# Fitting a minibinder to a putative ester cyclase

The target, a putative ester cyclase from a Chloroflexota bacterium, presents a mixed surface. Its strands carry nonpolar side chains among charged and polar ones, with a helix and loops alongside. A binder must cover the greasy patches without depriving nearby polar groups of hydrogen-bond partners. Nothing here has been tested at the bench: all structures and effects on binding come from computation.

Target sequence: MSLQQNKAAIRRFYAEVINKGNLDAMADVFNYDAEMNTTAIPEDPEPEYGIDRLKPAFIKMREAFPGLQATIEDLFGEGDRVVARANFYGHLPGEPNTPGGKHLLWTSVDVFRMHKGKVAEQFGSQDNVHLLRDNGVVPLKVTKPITAMGSTTTGFSTFAPQNPAKGRGTGRSNS

Starting binder, 78 residues: MELVVTHKGERFRVEILEFNGFKIAVIEDERGNVKVFSLRRSKLVDPEDFPSEEEYYAYLITLHLDALDIYRRYKRRR

Co-folded model of the target and the binder:
């Protein structure tokens, strides 16, 4: 698929799924088994398929933040990858959906791997610093000694999950 | 919980908090810049595949840092 087709699919994801709540468009944008590696779902066992798990998450997100709207600020593509930076605006949980007073809720960076013009994998980062500072959370001075021994570096590639050692389903079947 | 995560030679000071039922990571780089990531579950890994909860969260943080690194590389090309 062309780079422009891949970028168009990502624009459609934001416009239809996020901004309009048109979940029927998910099948046009995502491979059925698409893997969204940084979803907001609170870790219940997933259904067998990516789209089936993602629909409830987007419904919950849109319900939690009245008037939720994403604006794409940067959209880049190269090969089978598309990278998007977006600002998300809306009302805080519990606020009425009034015409004004929307907040910048977070900024996201998402990296999509495309396959046949649809999302096959995603991972990303959601920066909530504005939301937390506006609500008085004070986490900014991490004071642990430099020599703390709990630190870990995994070094994993972002799109290449650990392969056979992950025990893809077989370990559980042999119990 | 407090961690130090090394990612591609840079050290990050990390505090993991709970806010409104969500796990979040407050991450300070070596220059003092702060970012706050929602720690989203990853389907790439099972928490039980890690020796400790700290190592699991450190891995999730590297996924977020990798996404940002990829974005920055693409932005510099433009």
């Amino acid at each position: 698929m062309s780079l422009q087709q891949n970028k168009a699919a990502i624009r459609r994801f934001y416009a239809e799924v996020i901004n309009k709540g048109n979940l029927d468009a998910m099948a046009d944008v995502f491979n059925y088994d698409a893997e969204m590696n940084t979803t907001a779902i609170p870790e219940d066992p997933e259904p067998e398929y990516g789209i089936d798990r993602l629909k409830p998450a987007f419904i919950k997100m849109r319900e939690a933040f009245p008037g939720l709207q994403a604006t794409i600020e940067d959209l880049f593509g190269e090969g089978d990858r598309v990278v998007a930076r977006a600002n998300f605006y809306g009302h805080l949980p519990g606020e009425p959906n009034t015409p004004g007073g929307k907040h910048l809720l977070w900024t996201s960076v998402d990296v999509f791997r495309m396959h046949k013009g649809k999302v096959a994998e995603q991972f990303g980062s959601q920066d909530n610093v504005h939301l937390l500072r506006d609500n008085g959370v004070v986490p900014l001075k991490v004071t642990k000694p430099i020599t703390a021994m709990g630190s870990t570096t995994t070094g994993f590639s972002t799109f290449a999950p650990q392969n056979p050692a992950k025990g893809r389903g077989t370990g559980r079947s042999n119990s | 919980m407090e961690l130090v995560v090394t990612h591609k030679g840079e050290r990050f000071r990390v505090e993991i908090l709970e806010f409104n039922g969500f796990k979040i990571a407050v991450i300070e780089d070596e220059r003092g810049n702060v970012k706050v990531f929602s720690l989203r579950r990853s389907k790439l890994v099972d928490p039980e595949d890690f020796p400790s909860e700290e190592e699991y969260y450190a891995y999730l943080i590297t996924l977020h840092l990798d996404a940002l690194d990829i974005y920055r590389r693409y932005k510099r090309r433009r």

The binder initially lays its helix against target residues including F76, V109 and F123, while its strands meet the target from D127 to V137. Each variant is built on, and compared with, the best design so far, called the incumbent. Changes always refer to the binder.

## 1. V36L/I70V/R77Y

With V36L/I70V/R77Y, the binder is predicted to bind less tightly. In the incumbent, strand residue V36 hydrogen-bonds through its backbone to target D127 and N128 and rests against V129 and L132. Binder I70 covers target V111 and F123, and loop residue R77 forms a salt bridge with target E78. The variant cannot be placed reliably. Crowding at 36, thinner packing at 70 or the lost charge could each be responsible.

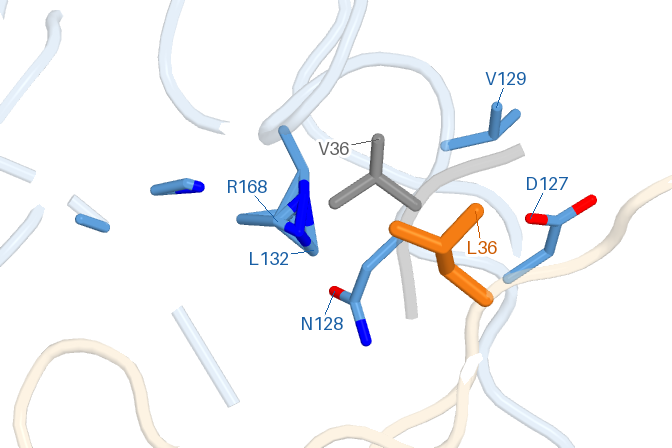
V36L near target D127, N128, V129 and L132, with the old side chain gray, the new one orange and target residues blue. Dashes in these pictures mark polar contacts in a single prediction; a bond that most other predictions lack is treated as absent in the text.

## 2. L63H

Predicted affinity for the L63H variant stays about the same. This helix leucine only grazes target F123. In a shifted pose, histidine brushes target N37, T38 and F123, and binder R13 leaves target V142. Such marginal contact may explain why a more polar residue is tolerated. The starting design remains the incumbent.

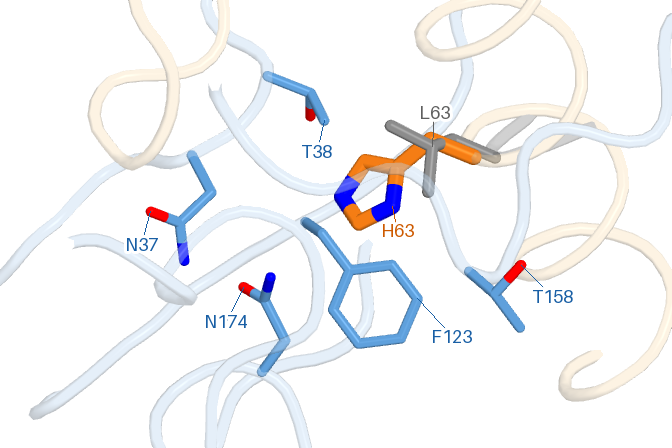
L63H beside target N37, T38 and F123.

## 3. D66P

Introducing D66P sharply decreases the modelled affinity. D66 makes only glancing contact with target F123, yet the variant has no dependable bound position. Proline lacks the backbone NH that a helix needs, so it probably distorts the segment carrying the binder's A67, L68, I70 and Y71. The change is discarded.

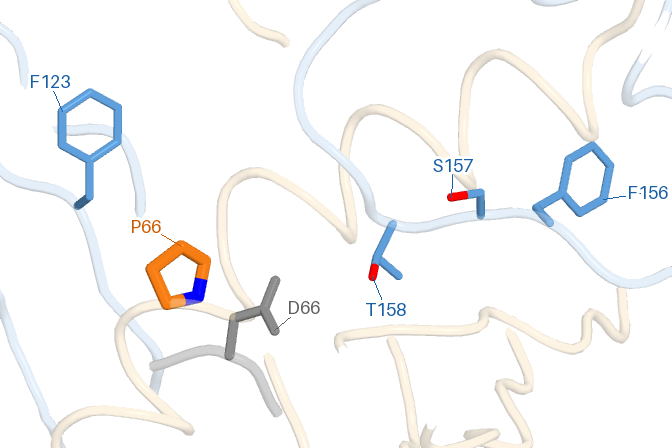
D66P with target F123, F156, S157 and T158.

## 4. F19T/E28K

For the F19T/E28K variant, the computed affinity declines. Both positions lie in strands: F19 covers target L132 and V137, while E28 scarcely reaches target V142. The variant's placement is uncertain. Small, polar threonine may cover the nonpolar patch poorly, but its effect cannot be separated from the charge reversal at 28. Neither change is kept.

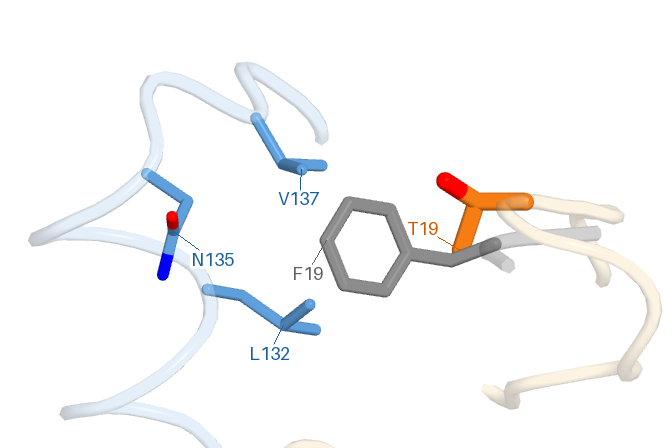
F19T, laid onto the earlier design's pose, near target L132, N135 and V137.

## 5. I70N

With I70N, the binder is expected to bind less tightly. Isoleucine reaches from the helix to target V111 and F123, and with asparagine no convincing complex emerges. An amide likely gives up water here without finding a hydrogen-bond partner. Valine also featured in a weaker variant, consistent with a need for nonpolar bulk. I70 stays.

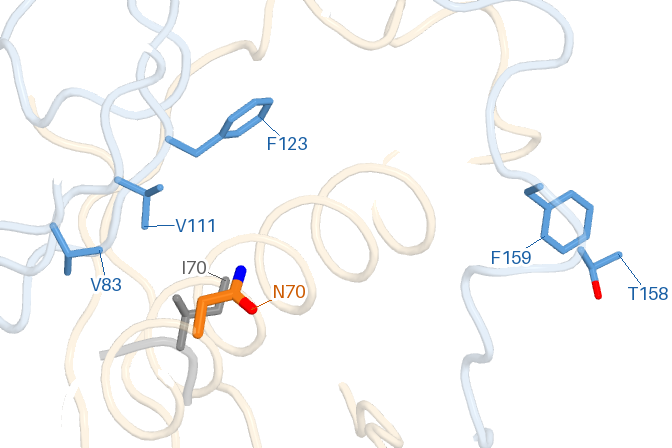
I70N facing target V111 and F123.

## 6. Y71M/R78Q

Predicted affinity for the Y71M/R78Q variant goes down steeply. Helix residue Y71 lies against target F76, V83 and V109 and hydrogen-bonds to D74 and R85, while the binder's terminal R78 touches target F76. The variant has no well-defined pose. Methionine offers neither tyrosine's ring nor its hydroxyl, making it the likelier cause, though it is not tested alone. Both changes are dropped.

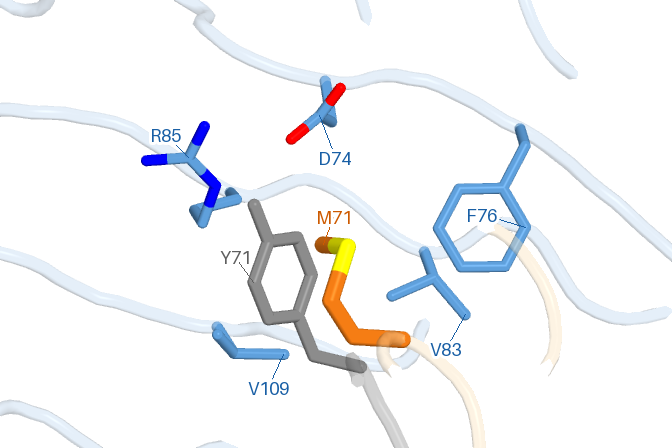
Y71M among target D74, F76, V83, R85 and V109.

## 7. I24Y

Introducing I24Y greatly increases the predicted affinity. Isoleucine at this strand position touches target L132, whereas tyrosine spans both L132 and N128. The pose adjusts, bringing binder V4, L17 and F19 against target I146, V137 and N135, respectively. The broader ring appears to suit this partly polar surface and may seat the neighboring strands better. This variant becomes the incumbent.

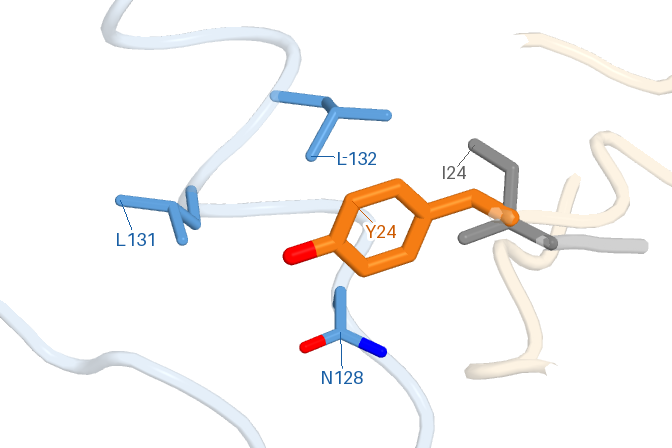
Binder I24Y against target N128, L131 and L132.

## 8. F22L/K35E/L63M

For the F22L/K35E/L63M variant, the modelled affinity declines sharply. Strand residue F22 rests on target A64 and F65, a contact that leucine loses. Replacing K35, also in a strand, removes a salt bridge to target D127 and introduces a potentially repulsive charge. M63 settles against target F123, but in the shifted pose binder V36 loses a backbone hydrogen bond to target N128. The charge reversal is a plausible but unproven culprit. The incumbent stands.

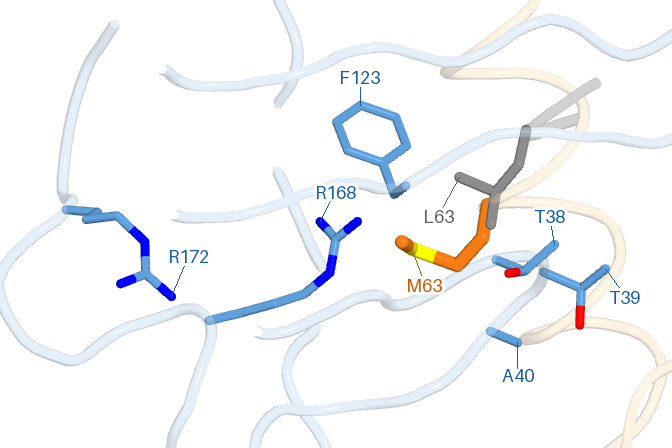
L63M near target T38, T39, A40 and F123.

## 9. L17M/F19V

With L17M/F19V, the binder is predicted to bind about as tightly. On this strand, methionine gives up L17's contact with target V137. Valine merely brushes target V138, where F19 covers L131, L132, N135 and V137. The binder shifts, its E55 and A58 meeting target F156, which may compensate. A ring at 19 thus seems dispensable here, but the variant is not adopted.

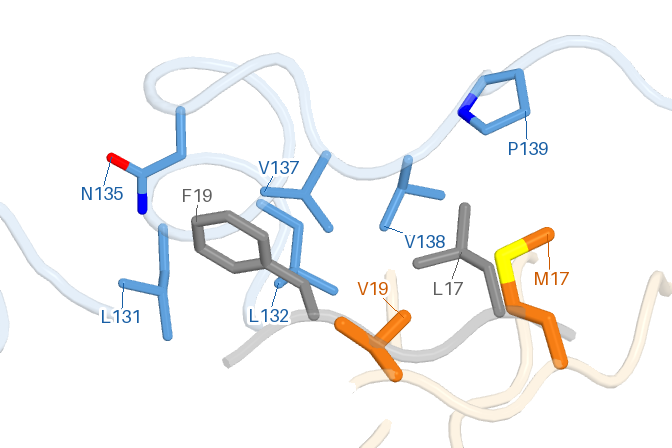
L17M and F19V near target L131, L132, N135, V137 and V138.

## 10. Y59K/L68W

Predicted affinity for the Y59K/L68W variant goes up. Both changes lie in the helix, where neither residue at 59 now makes lasting target contact. Tryptophan preserves L68's packing on target V109 and S125, reaches D127 and hydrogen-bonds to S125. The pose also shifts, giving binder K43 a salt bridge to target E35. A large ring with a polar NH plausibly suits this mixed patch, although Y59K may contribute. Both changes enter the incumbent.

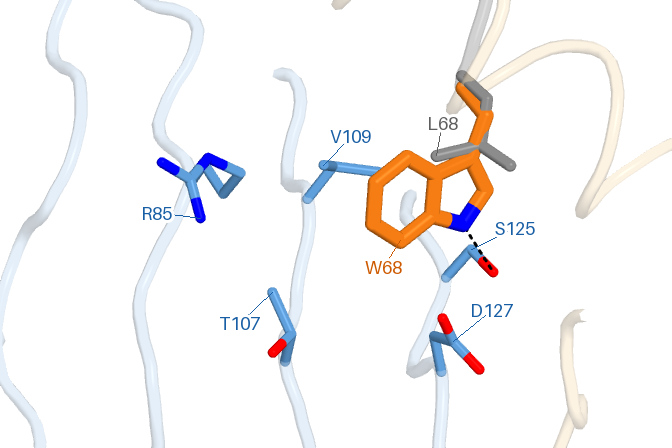
L68W with target V109, S125 and D127, the old binder laid onto the new pose.

## 11. K23V/H64N

Introducing K23V/H64N leaves the computed affinity essentially unchanged. Strand position 23 stays clear of the target with either residue. In the helix, asparagine reproduces H64's packing and hydrogen bond with target S125 despite a shift in pose, suggesting that either polar side chain can serve. The incumbent is retained.

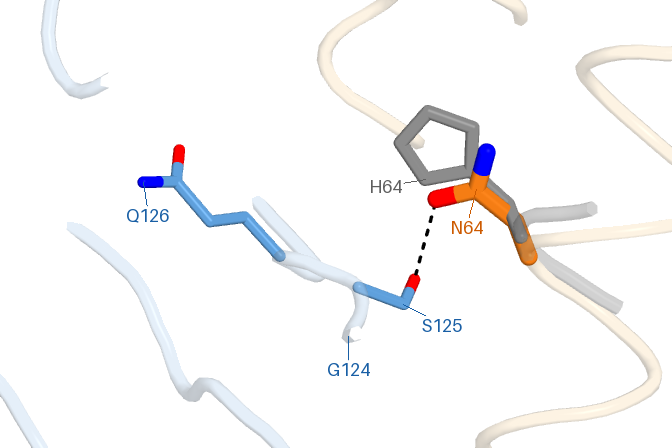
H64N beside target G124, S125 and Q126.

## 12. E15D

For the E15D variant, the predicted affinity holds steady. The change shortens a strand side chain while preserving its charge, and neither form engages the target consistently. Binder R13 reaches target K144 as the pose moves, without evident benefit. E15 remains.

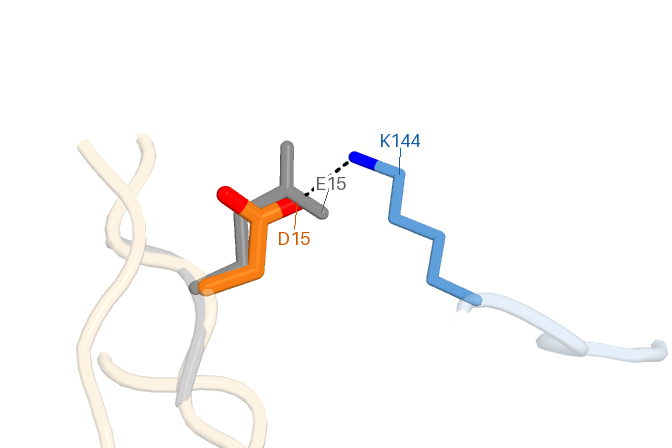
E15D and target K144, the old binder laid onto the new pose.

## 13. L44F/E53L/E54D

With L44F/E53L/E54D, the binder is expected to bind about as tightly. Phenylalanine at loop position 44 meets the same target residues as leucine, N37 and F123, so the extra bulk apparently adds little. Helix positions 53 and 54 remain out of contact. The pose shifts and binder S42 loses its hydrogen bond to the target N37 backbone. These changes are not carried forward.

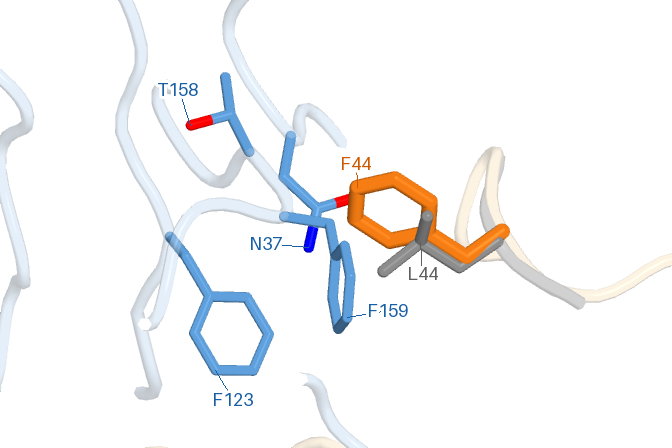
L44F near target N37 and F123, the old binder laid onto the new pose.

## 14. V36A/L44G/Y74M

Introducing V36A/L44G/Y74M raises the predicted affinity. Alanine keeps backbone bonding to target D127 and N128 and still touches V129 and L132. Glycine surrenders L44's contacts with target N37 and F123. In the helix, methionine loses Y74's hydrogen bond to target E78 but keeps the packing on F76, E78 and V83, adding G77.

The binder repositions: its S38 pairs backbones with target Q126, and its E15 and V26 meet target F159, although its W68 leaves target D127. Smaller side chains may permit closer strand pairing, but no single change can be credited. All three join the incumbent.

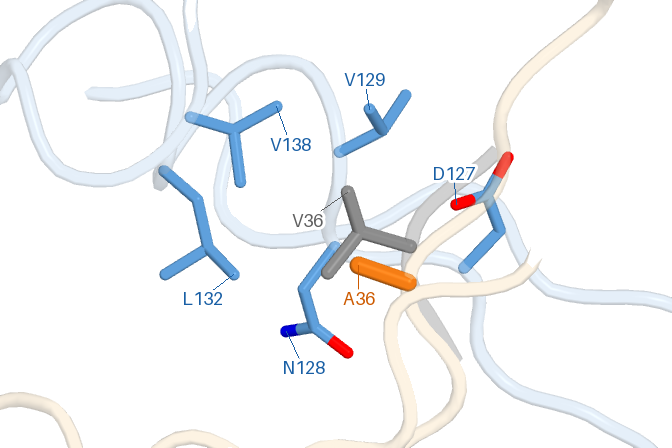
V36A against target D127, N128, V129 and L132.

## 15. F19Y/M74Y

For the F19Y/M74Y variant, the modelled affinity holds steady. Y19 keeps phenylalanine's packing and adds a hydrogen bond to target N135. Restored Y74 bonds to target E78 again and reaches R81. Meanwhile, the shifted binder loses packing on target F159 and the backbone bond between its K43 and target N37. Gains and losses may cancel, and methionine at 74 appears not to be essential. The incumbent stays.

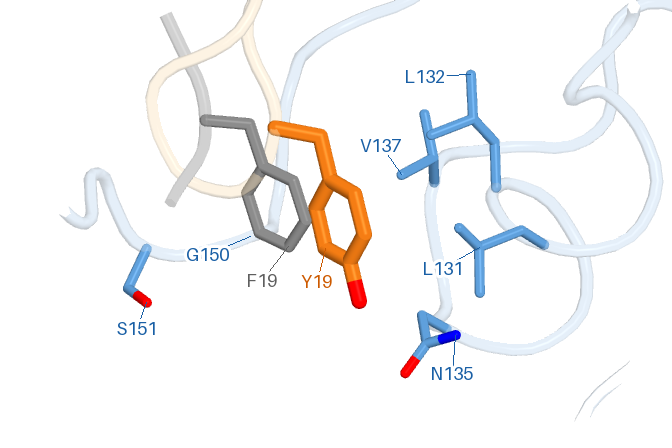
F19Y with target L131, L132, N135 and V137.

## 16. K43R/E55D

With K43R/E55D, the binder is predicted to bind about as tightly. Loop residue K43 forms a salt bridge with target E35 and touches P47 and Y49. Arginine trades these for contact with target E48 and another hydrogen bond to N37, keeping the backbone pairing there. Helix position 55 stays away from the target. The exchange looks even, and neither change is kept.

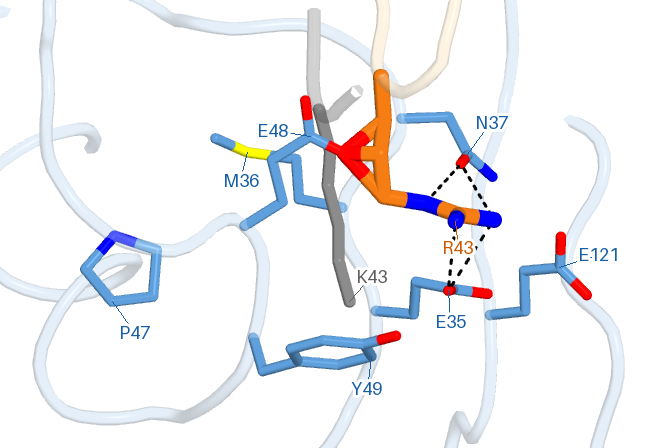
K43R among target E35, N37, P47, E48 and Y49.

## 17. R13L/I27Y

Predicted affinity for the R13L/I27Y variant goes down. Neither strand position has a persistent target contact in the incumbent, and afterward L13 only skims target K144. The local contacts do not explain the decline. An indirect effect is possible, since the pose shifts and binder E15 and V26 leave target F159, but that loss also occurs in variant 15 without penalty. Both changes are discarded.

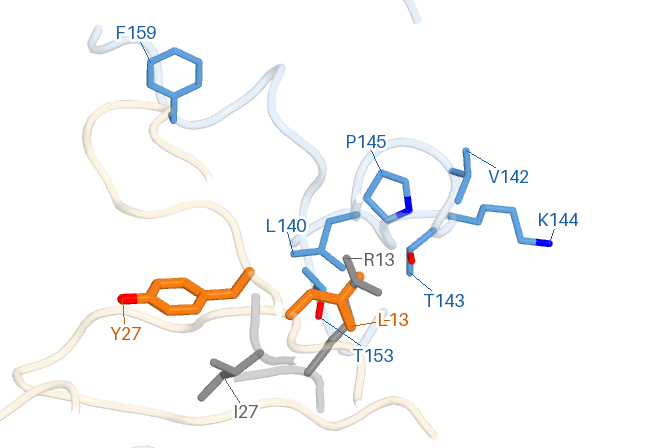
R13L and I27Y near target V142, K144 and F159.

## 18. L17V/F22R/S42V

Introducing L17V/F22R/S42V leaves the expected affinity about the same. V17 maintains leucine's contact with target V137, while R22 abandons phenylalanine's packing on target P42 and F65. In the loop, V42 touches target N37 instead of hydrogen-bonding to its backbone. The shifted pose also loses packing on target F159 and backbone pairing with Q126. The contacts do not reveal why these losses are tolerated. The incumbent is unchanged.

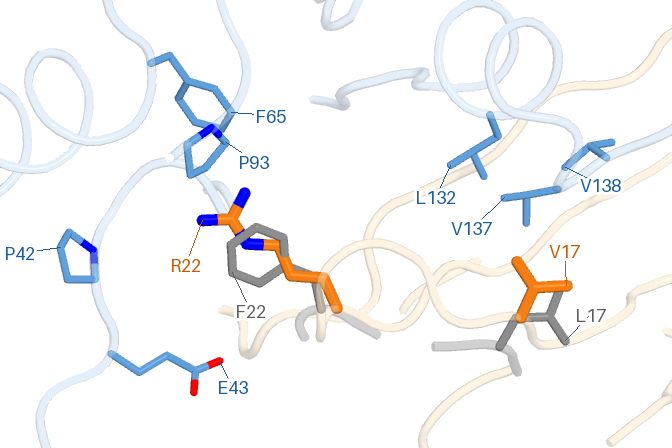
L17V and F22R with target P42, F65 and V137.

## The resulting design

The best design is variant 14, carrying I24Y/V36A/L44G/Y59K/L68W/Y74M. Its interface is modelled with confidence, and its predicted binding is far stronger than that of the starting design.

Final binder: MELVVTHKGERFRVEILEFNGFKYAVIEDERGNVKAFSLRRSKGVDPEDFPSEEEYYAKLITLHLDAWDIYRRMKRRR

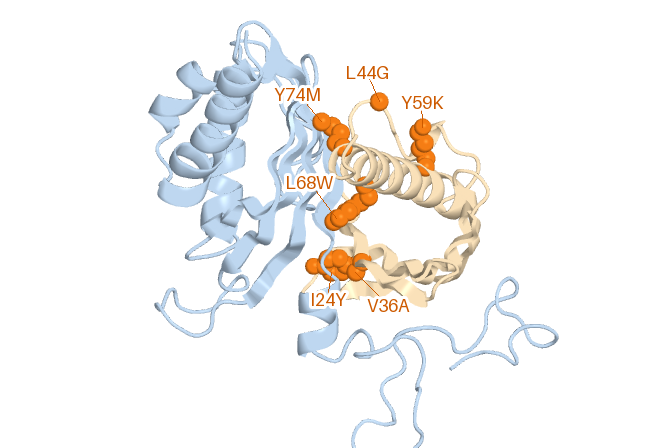
The final complex, with the target pale blue, the binder pale orange and side chains that differ from the start as orange spheres.

## What this target wants from a binder

The predictions favor an unbroken binder helix whose side chains match the mixed surface beneath it. Position 70 needs nonpolar bulk against target V111 and F123. Y71 and W68 combine broad rings with hydrogen bonds, to target D74 and R85 and to target S125, respectively. Binder position 64 accepts histidine or asparagine, and 74 accepts methionine or tyrosine.

On the binder's strands, the clearest modelled gain comes from tyrosine at 24, across target N128 and L132. The favored design also has a small residue at 36, backbone bonds to target Q126 through N128, and a positive K35 facing target D127. In the following loop, lysine or arginine at 43 can meet target E35 and N37. Binder positions 17, 19, 22 and 44 appear more forgiving.

The predictions argue against proline at 66 and asparagine at 70. Less directly, because these changes come only in combinations, they also caution against enlarging position 36, making 35 acidic or replacing Y71.